# Tuning a minibinder against 2'-deoxynucleoside 5'-phosphate N-hydrolase 1

Our target is a bacterial 2'-deoxynucleoside 5'-phosphate N-hydrolase 1.

Target sequence: MKIYISHSNSFDYKNELYLPIRNSALNTQHSVFLPHETDTFINTKDIIKNSDLVIAEVSYPATGVGIELGWADSFGIPILCFYREGTKISGSLNVVTKVIVPYQNSEDLFTKIQSQLFTLNFL

Starting binder: NFFTPRMVLKMIRLMLEQAQEKLAELEAEGDEEAAAIVREAVRQFERVLREADGKMTAAELEREYMRIERRGSRKLKALRARRAQ

Predicted complex (target, then binder):
Amino acid sequence: MKIYISHSNSFDYKNELYLPIRNSALNTQHSVFLPHETDTFINTKDIIKNSDLVIAEVSYPATGVGIELGWADSFGIPILCFYREGTKISGSLNVVTKVIVPYQNSEDLFTKIQSQLFTLNFL
Amino acid sequence: NFFTPRMVLKMIRLMLEQAQEKLAELEAEGDEEAAAIVREAVRQFERVLREADGKMTAAELEREYMRIERRGSRKLKALRARRAQ
Repeated sequence: MKIYISHSNSFDYKNELYLPIRNSALNTQHSVFLPHETDTFINTKDIIKNSDLVIAEVSYPATGVGIELGWADSFGIPILCFYREGTKISGSLNVVTKVIVPYQNSEDLFTKIQSQLFTLNFL
Repeated sequence: NFFTPRMVLKMIRLMLEQAQEKLAELEAEGDEEAAAIVREAVRQFERVLREADGKMTAAELEREYMRIERRGSRKLKALRARRAQ
């Protein structure tokens, strides 16, 4: 699948998202787009439109994530949301997806990401 | 590989749980053709968990679950395509 990763810049996303993705089966199984891997401006609307799936880390309020999820929803692109357990997340997320999954740590996050991808791809 | 063998085994155990839930649904619906495909995937996940005796690397375990998922997914997609015709 072509997967777009939507996330806030308010946490260590390079070590918490990018590194695990690039050094695991996710990088082999999928074409994953990481929007801040380079310093180059990228039209993320066009990337999302051509994606099969959006995965969003939604623990930290971010205008950019809200815009990107709104685009994905309007394009009919499936959305999976993941949040750190105990954080306050937007109730608006329920409008764009039914899949909103708490996680406790990095291992739990990626275990749950793979579990959700298995459900989409196999089941 | 970023994940340890233990983490990949946890991923495989969750995939097995989800496949078992789906198998129960298909059996309850009487969809034996789809149930047979999912039942084979269940057997393969169980085999990997038994054989993962501390001797498989994370990369080997990842290749195993990717193979199981890809084979089952292809068969289910082919079945659904035949039914839509």

Every structure and outcome here is a computed prediction, with no binding experiment behind it.

## F2→L and L14→F

We begin with two changes. Binder F2, in the N-terminal loop, lies against target L19, P20 and N23, sharing a backbone hydrogen bond with N23. Binder L14, in helix 1, touches target T111 and S115.

Predicted affinity falls sharply. L2 reaches only P20, without the hydrogen bond, and F14 keeps only S115. A loosened loop may contribute, but either change could be responsible.

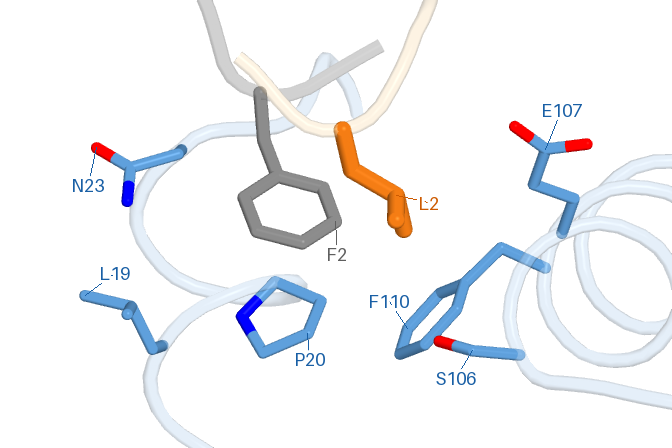
F2→L near target L19, P20 and N23, with the old side chain gray, the new one orange and target residues blue. Only one of the repeated predictions is pictured each time, with dashes for its possible hydrogen bonds; the text goes by what most predictions agree on, which may be fewer bonds.

## K22→P

Back in the starting design, K22 of helix 1 rests on target L123. Proline here is computed to be highly unfavorable. The model cannot place it reliably; proline lacks a backbone NH and probably disrupts the helix.

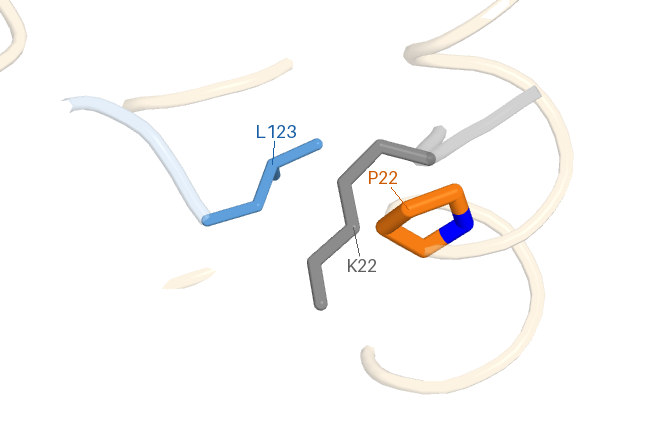
K22→P beside target L123.

## F2→M

Now methionine replaces the ring lying on target L19, P20 and N23. Predicted affinity is essentially unchanged. M2 gives up L19 and P20 but keeps N23 and its backbone hydrogen bond, suggesting that the ring is dispensable while the loop stays anchored.

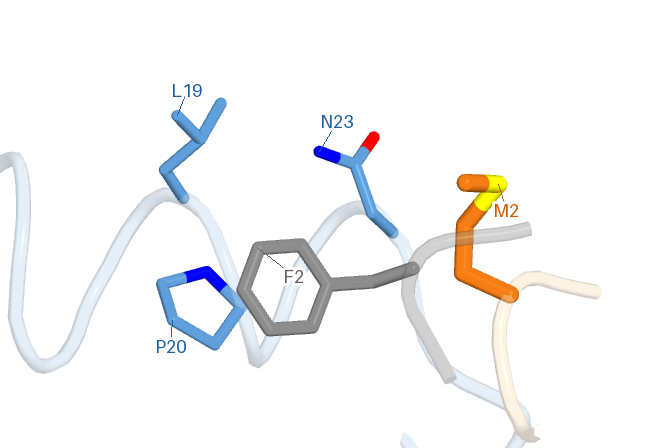
F2→M with target L19, P20 and N23.

## A41→Y and M66→E

A41 in binder helix 2 touches target F122, while M66 in helix 3 covers target A25, T28 and Q29. With both changed, the modelled interaction gets much weaker. Y41 adds target F118, but E66 loses T28. The cost may come from partly burying a charge, or from crowding by tyrosine.

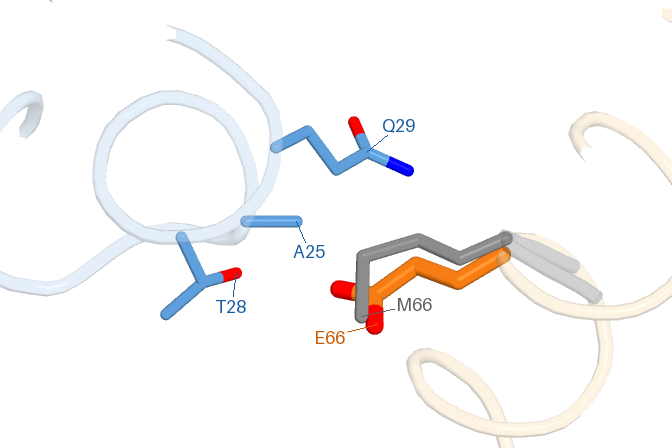
M66→E facing target A25, T28 and Q29.

## Q18→I

Binder Q18, in helix 1, hydrogen-bonds to target S115 and T119 and leans on F118. Swapping in isoleucine is expected to hurt. I18 still touches S115 and F118, but its hydrocarbon side chain cannot make those hydrogen bonds, which likely explains the drop.

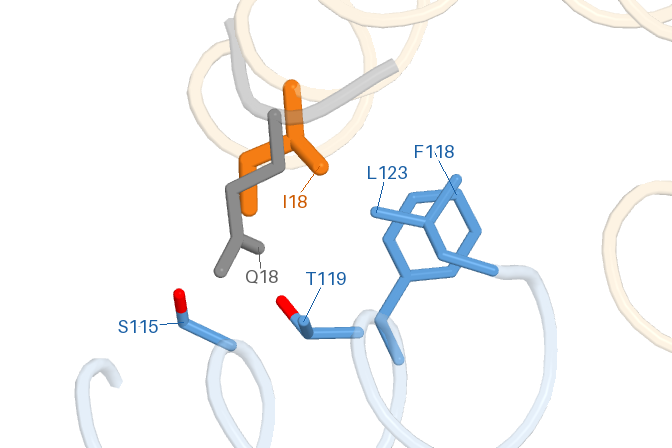
Q18→I among target S115, F118 and T119.

## F2→Y and M11→I

This variant adds a hydroxyl to the ring beside target L19, P20 and N23, and replaces helix 1's M11, which meets target F110, T111 and Q114. Predicted affinity decreases steeply. Y2 keeps its packing but loses the backbone hydrogen bond, and I11 misses F110. This pair alone cannot tell us which change matters.

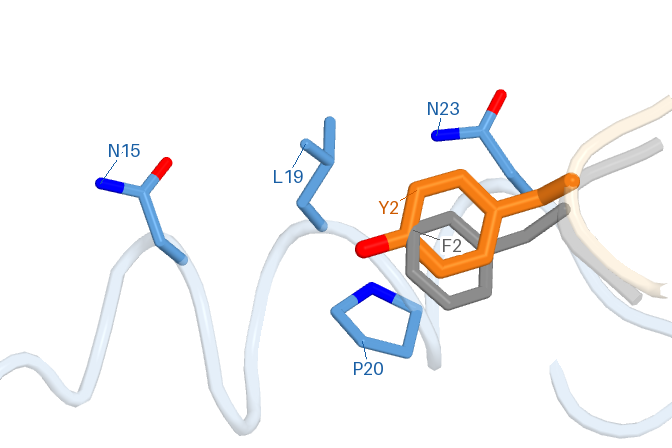
F2→Y near target N15, L19, P20 and N23.

## M11→V and M15→L

Next come two helix 1 methionines: M11, against target F110, T111 and Q114, and M15, against target F118. The pair is computed to be very unfavorable. L15 retains F118, whereas V11 loses F110, and the loop's bond to target N23 disappears. The disturbance seems to spread beyond the changed residues.

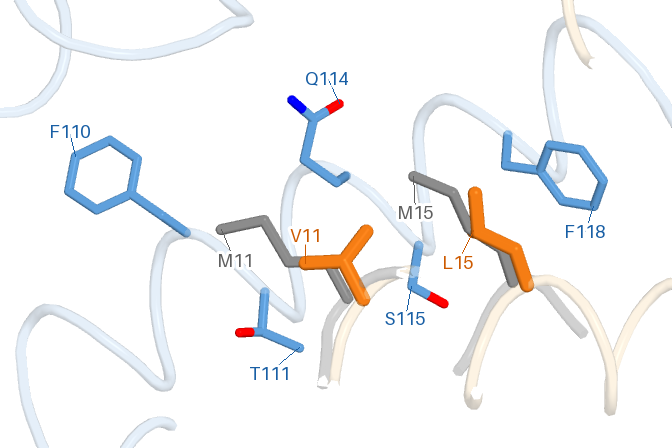
M11→V and M15→L with target F110, T111, Q114 and F118.

## F3→H

The binder loop's other ring, F3, sits on target S24 and F110. With histidine, predicted affinity falls a long way. H3 holds only S24, and neighboring F2 lets go of target L19 and N23. A hydrophobic ring here probably seats the whole loop.

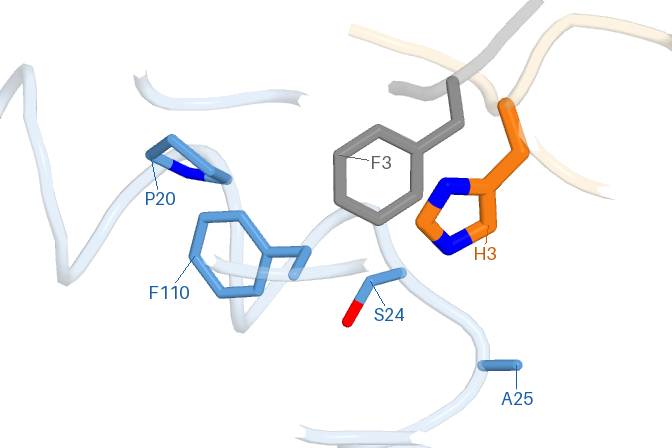
F3→H beside target P20, S24, A25 and F110.

## F2→Y

What about tyrosine alone, where F2 meets target L19, P20 and N23? Predicted affinity rises, and this variant becomes the current lead.

Y2 preserves the packing and the backbone hydrogen bond, while binder E62 gains target S24 and binder Y65 gains target A25. The hydroxyl has no evident partner, so the benefit may come from subtle reseating. We can now suspect M11→I in the earlier pair.

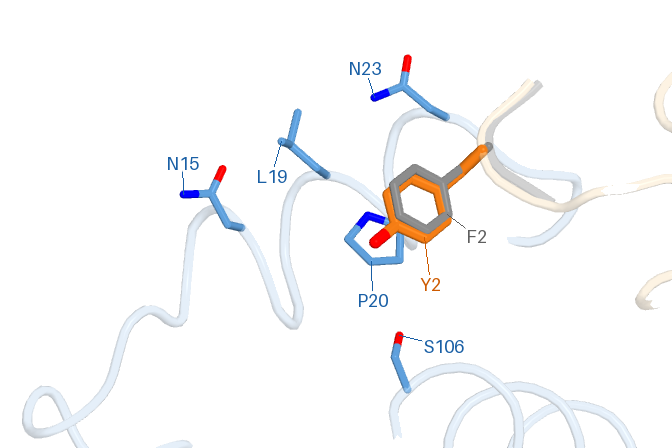
F2→Y with target N15, L19, P20, N23 and S106.

## M11→V

Carrying Y2 forward, we shorten the side chain that touches target F110, T111 and Q114. The modelled interaction gets far weaker. V11 loses F110, and Y2 loses its bond to target N23. Valine, like isoleucine, branches next to the backbone, a shape that may fit this helical site poorly.

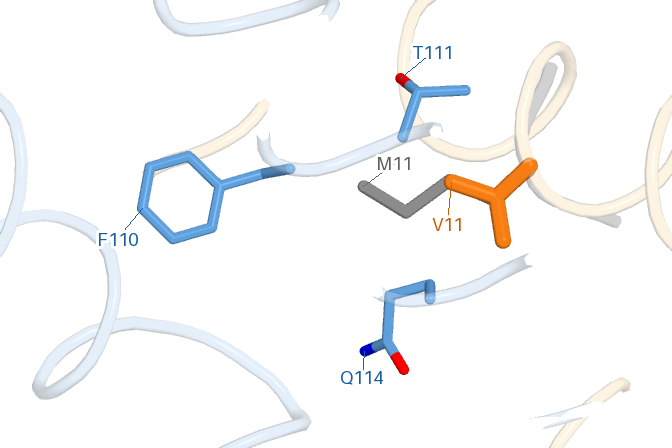
M11→V facing target F110, T111 and Q114.

## N1→S and M7→H

At the binder's tip, N1 only grazes target N23; in helix 1, M7 lies against target E107. Together these changes are expected to help, and both join Y2 in the current lead.

S1 just brushes target N23 and S24. H7 keeps the packing and hydrogen-bonds to target T111 and the E107 backbone, while binder K10 gains a salt bridge to E107. This polar network plausibly explains the gain, though neither change is tested alone.

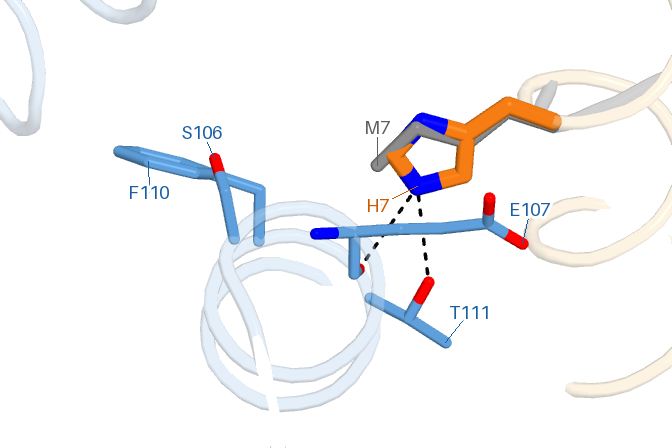
M7→H among target S106, E107, F110 and T111.

## F45→Y and S73→D

F45 in binder helix 2 meets target F118. S73 in helix 3 touches target F122 and hydrogen-bonds to the backbone of target N121. Predicted affinity decreases greatly, and neither new residue can be placed with confidence. Perhaps this aromatic patch resists added polarity; charged aspartate also cannot donate a hydrogen bond as serine can.

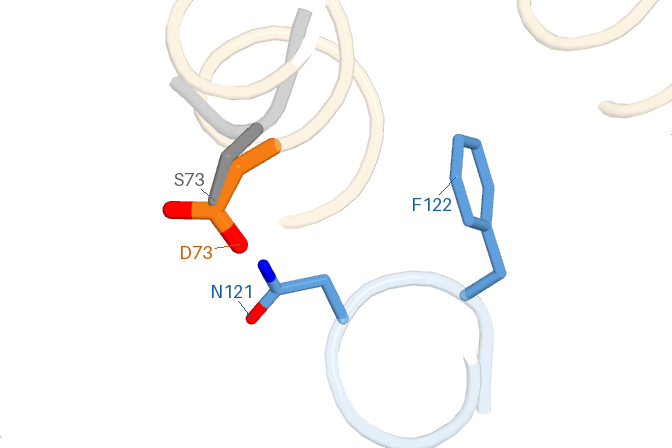
S73→D beside target N121 and F122.

## Q18→V and M66→N

We return to binder Q18, bonded to target S115 and T119, and M66, spread over target A25, T28 and Q29. This combination is expected to hurt badly. V18 retains only target F118, while N66 hydrogen-bonds to T28 and Q29 but leaves A25. Losing glutamine's bonds is a likely contributor, as with Q18→I.

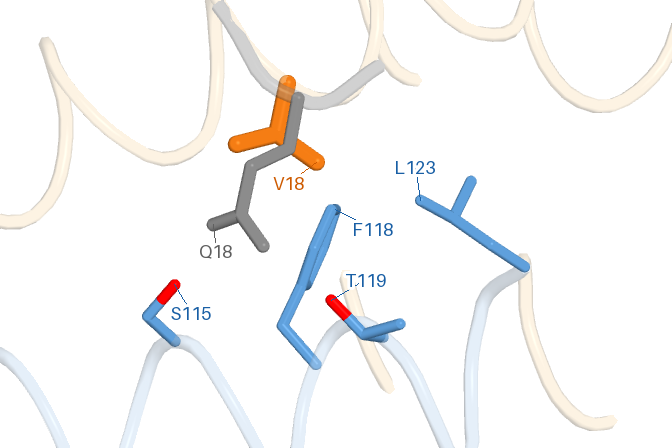
Q18→V with target S115, F118 and T119.

## E69→Y

In the current lead, E69 of helix 3 hydrogen-bonds to target Q29 and touches F118. With tyrosine, predicted affinity falls markedly. Y69 contacts target F118, N121 and F122 and trades the Q29 bond for one to N121, while binder K10's distant salt bridge is lost. The bulky ring may gain local contacts by shifting the rest of the binder.

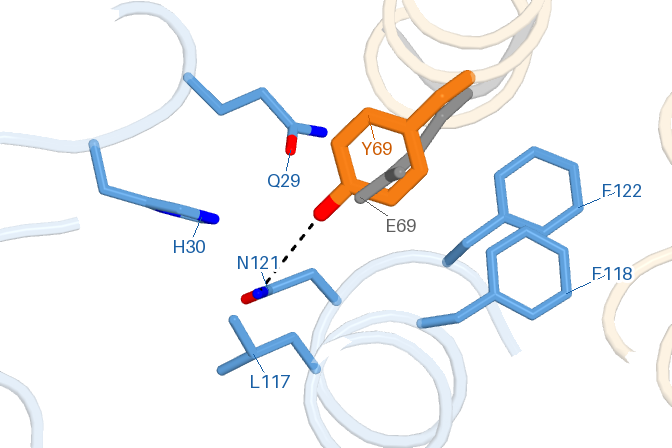
E69→Y among target Q29, F118, N121 and F122.

## R6→Y and E62→M

R6 in helix 1 has no lasting partner in the current lead. E62 in helix 3 touches target S24 and A25 and hydrogen-bonds to the A25 backbone. The variant is computed to be strongly unfavorable. Y6 finds no steady partner either, and M62 keeps only packing on A25. Losing that polar anchor may matter, though Y6 could share the blame.

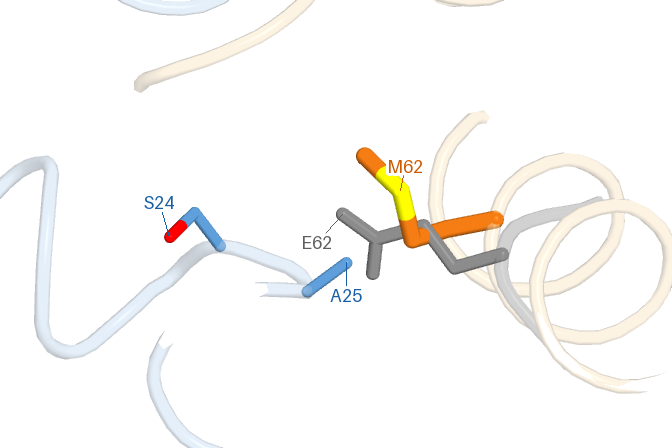
E62→M next to target S24 and A25.

## M11→Q and G72→N

Here amides replace binder M11, on target F110, T111 and Q114, and helix 3's G72, which skims target F122. The modelled interaction gets weaker. Q11 loses F110, N72 makes no stable contact, and binder H7 loses its hydrogen bonds. Helix 1 may be slightly displaced, but we cannot separate the two changes.

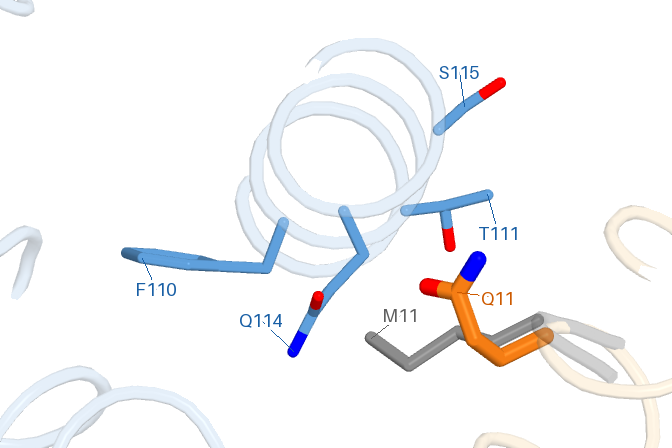
M11→Q with target F110, T111, Q114 and S115.

## R6→Q

Binder R6 forms a salt bridge with target E107 in the starting design but is free in the current lead. Glutamine is computed to be about neutral. Q6 is likewise unengaged, so the positive charge appears unnecessary here.

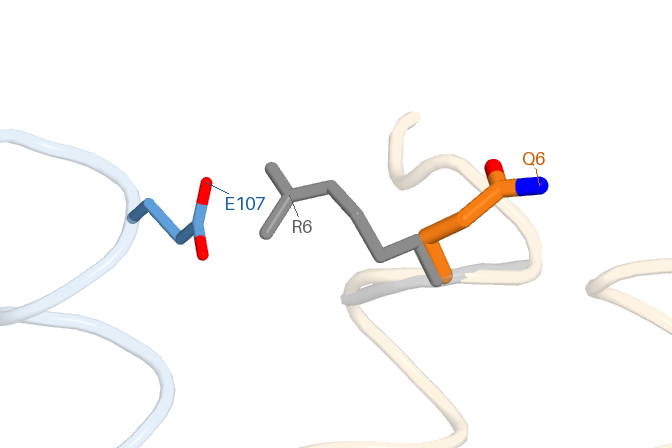
R6→Q near target E107.

## M11→N

Now asparagine takes methionine's place against target F110, T111 and Q114. Predicted affinity holds roughly steady. N11 touches only T111, but hydrogen-bonds to it. That bond may compensate, although the contacts don't fully explain this result, since binder H7's hydrogen bonds and K10's salt bridge also vanish. Apparently position 11 need not reach F110.

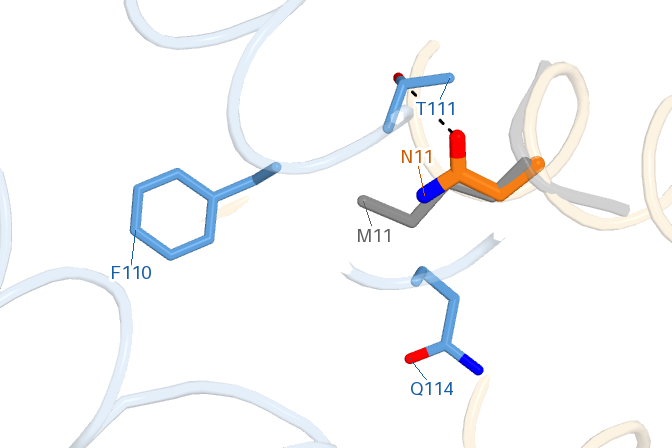
M11→N facing target F110, T111 and Q114.

## N1→S, F2→Y and M7→H together

The best design carries these three changes, and its predicted affinity is far above the starting binder's, with a confidently modelled interface.

Final binder: SYFTPRHVLKMIRLMLEQAQEKLAELEAEGDEEAAAIVREAVRQFERVLREADGKMTAAELEREYMRIERRGSRKLKALRARRAQ

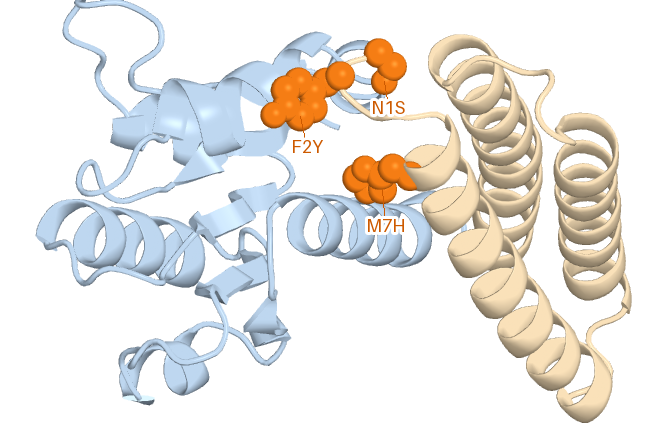
The final complex, with the target pale blue, the binder pale orange and the changed side chains S1, Y2 and H7 as orange spheres.

So what does this target want? In the binder's loop, the predictions favor tyrosine at position 2, with its backbone bonded to target N23, and phenylalanine at 3 against target F110. Along helix 1, they favor polar partners: H7 (tested only with S1) and K10 around target E107 and T111, and Q18 for target S115 and T119. Position 11 accepts methionine or asparagine.

Target F118 and F122 are covered by the nonpolar binder residues M15, A19, A41, F45 and L76. In helix 3, the predictions favor keeping E69 and, on evidence from paired changes only, hydrogen-bonding E62 and S73 and hydrophobic M66.

They argue against proline at 22, histidine at 3, valine or isoleucine at 11 or 18, and tyrosine at 69, where extra local contacts come with a much weaker modelled interaction.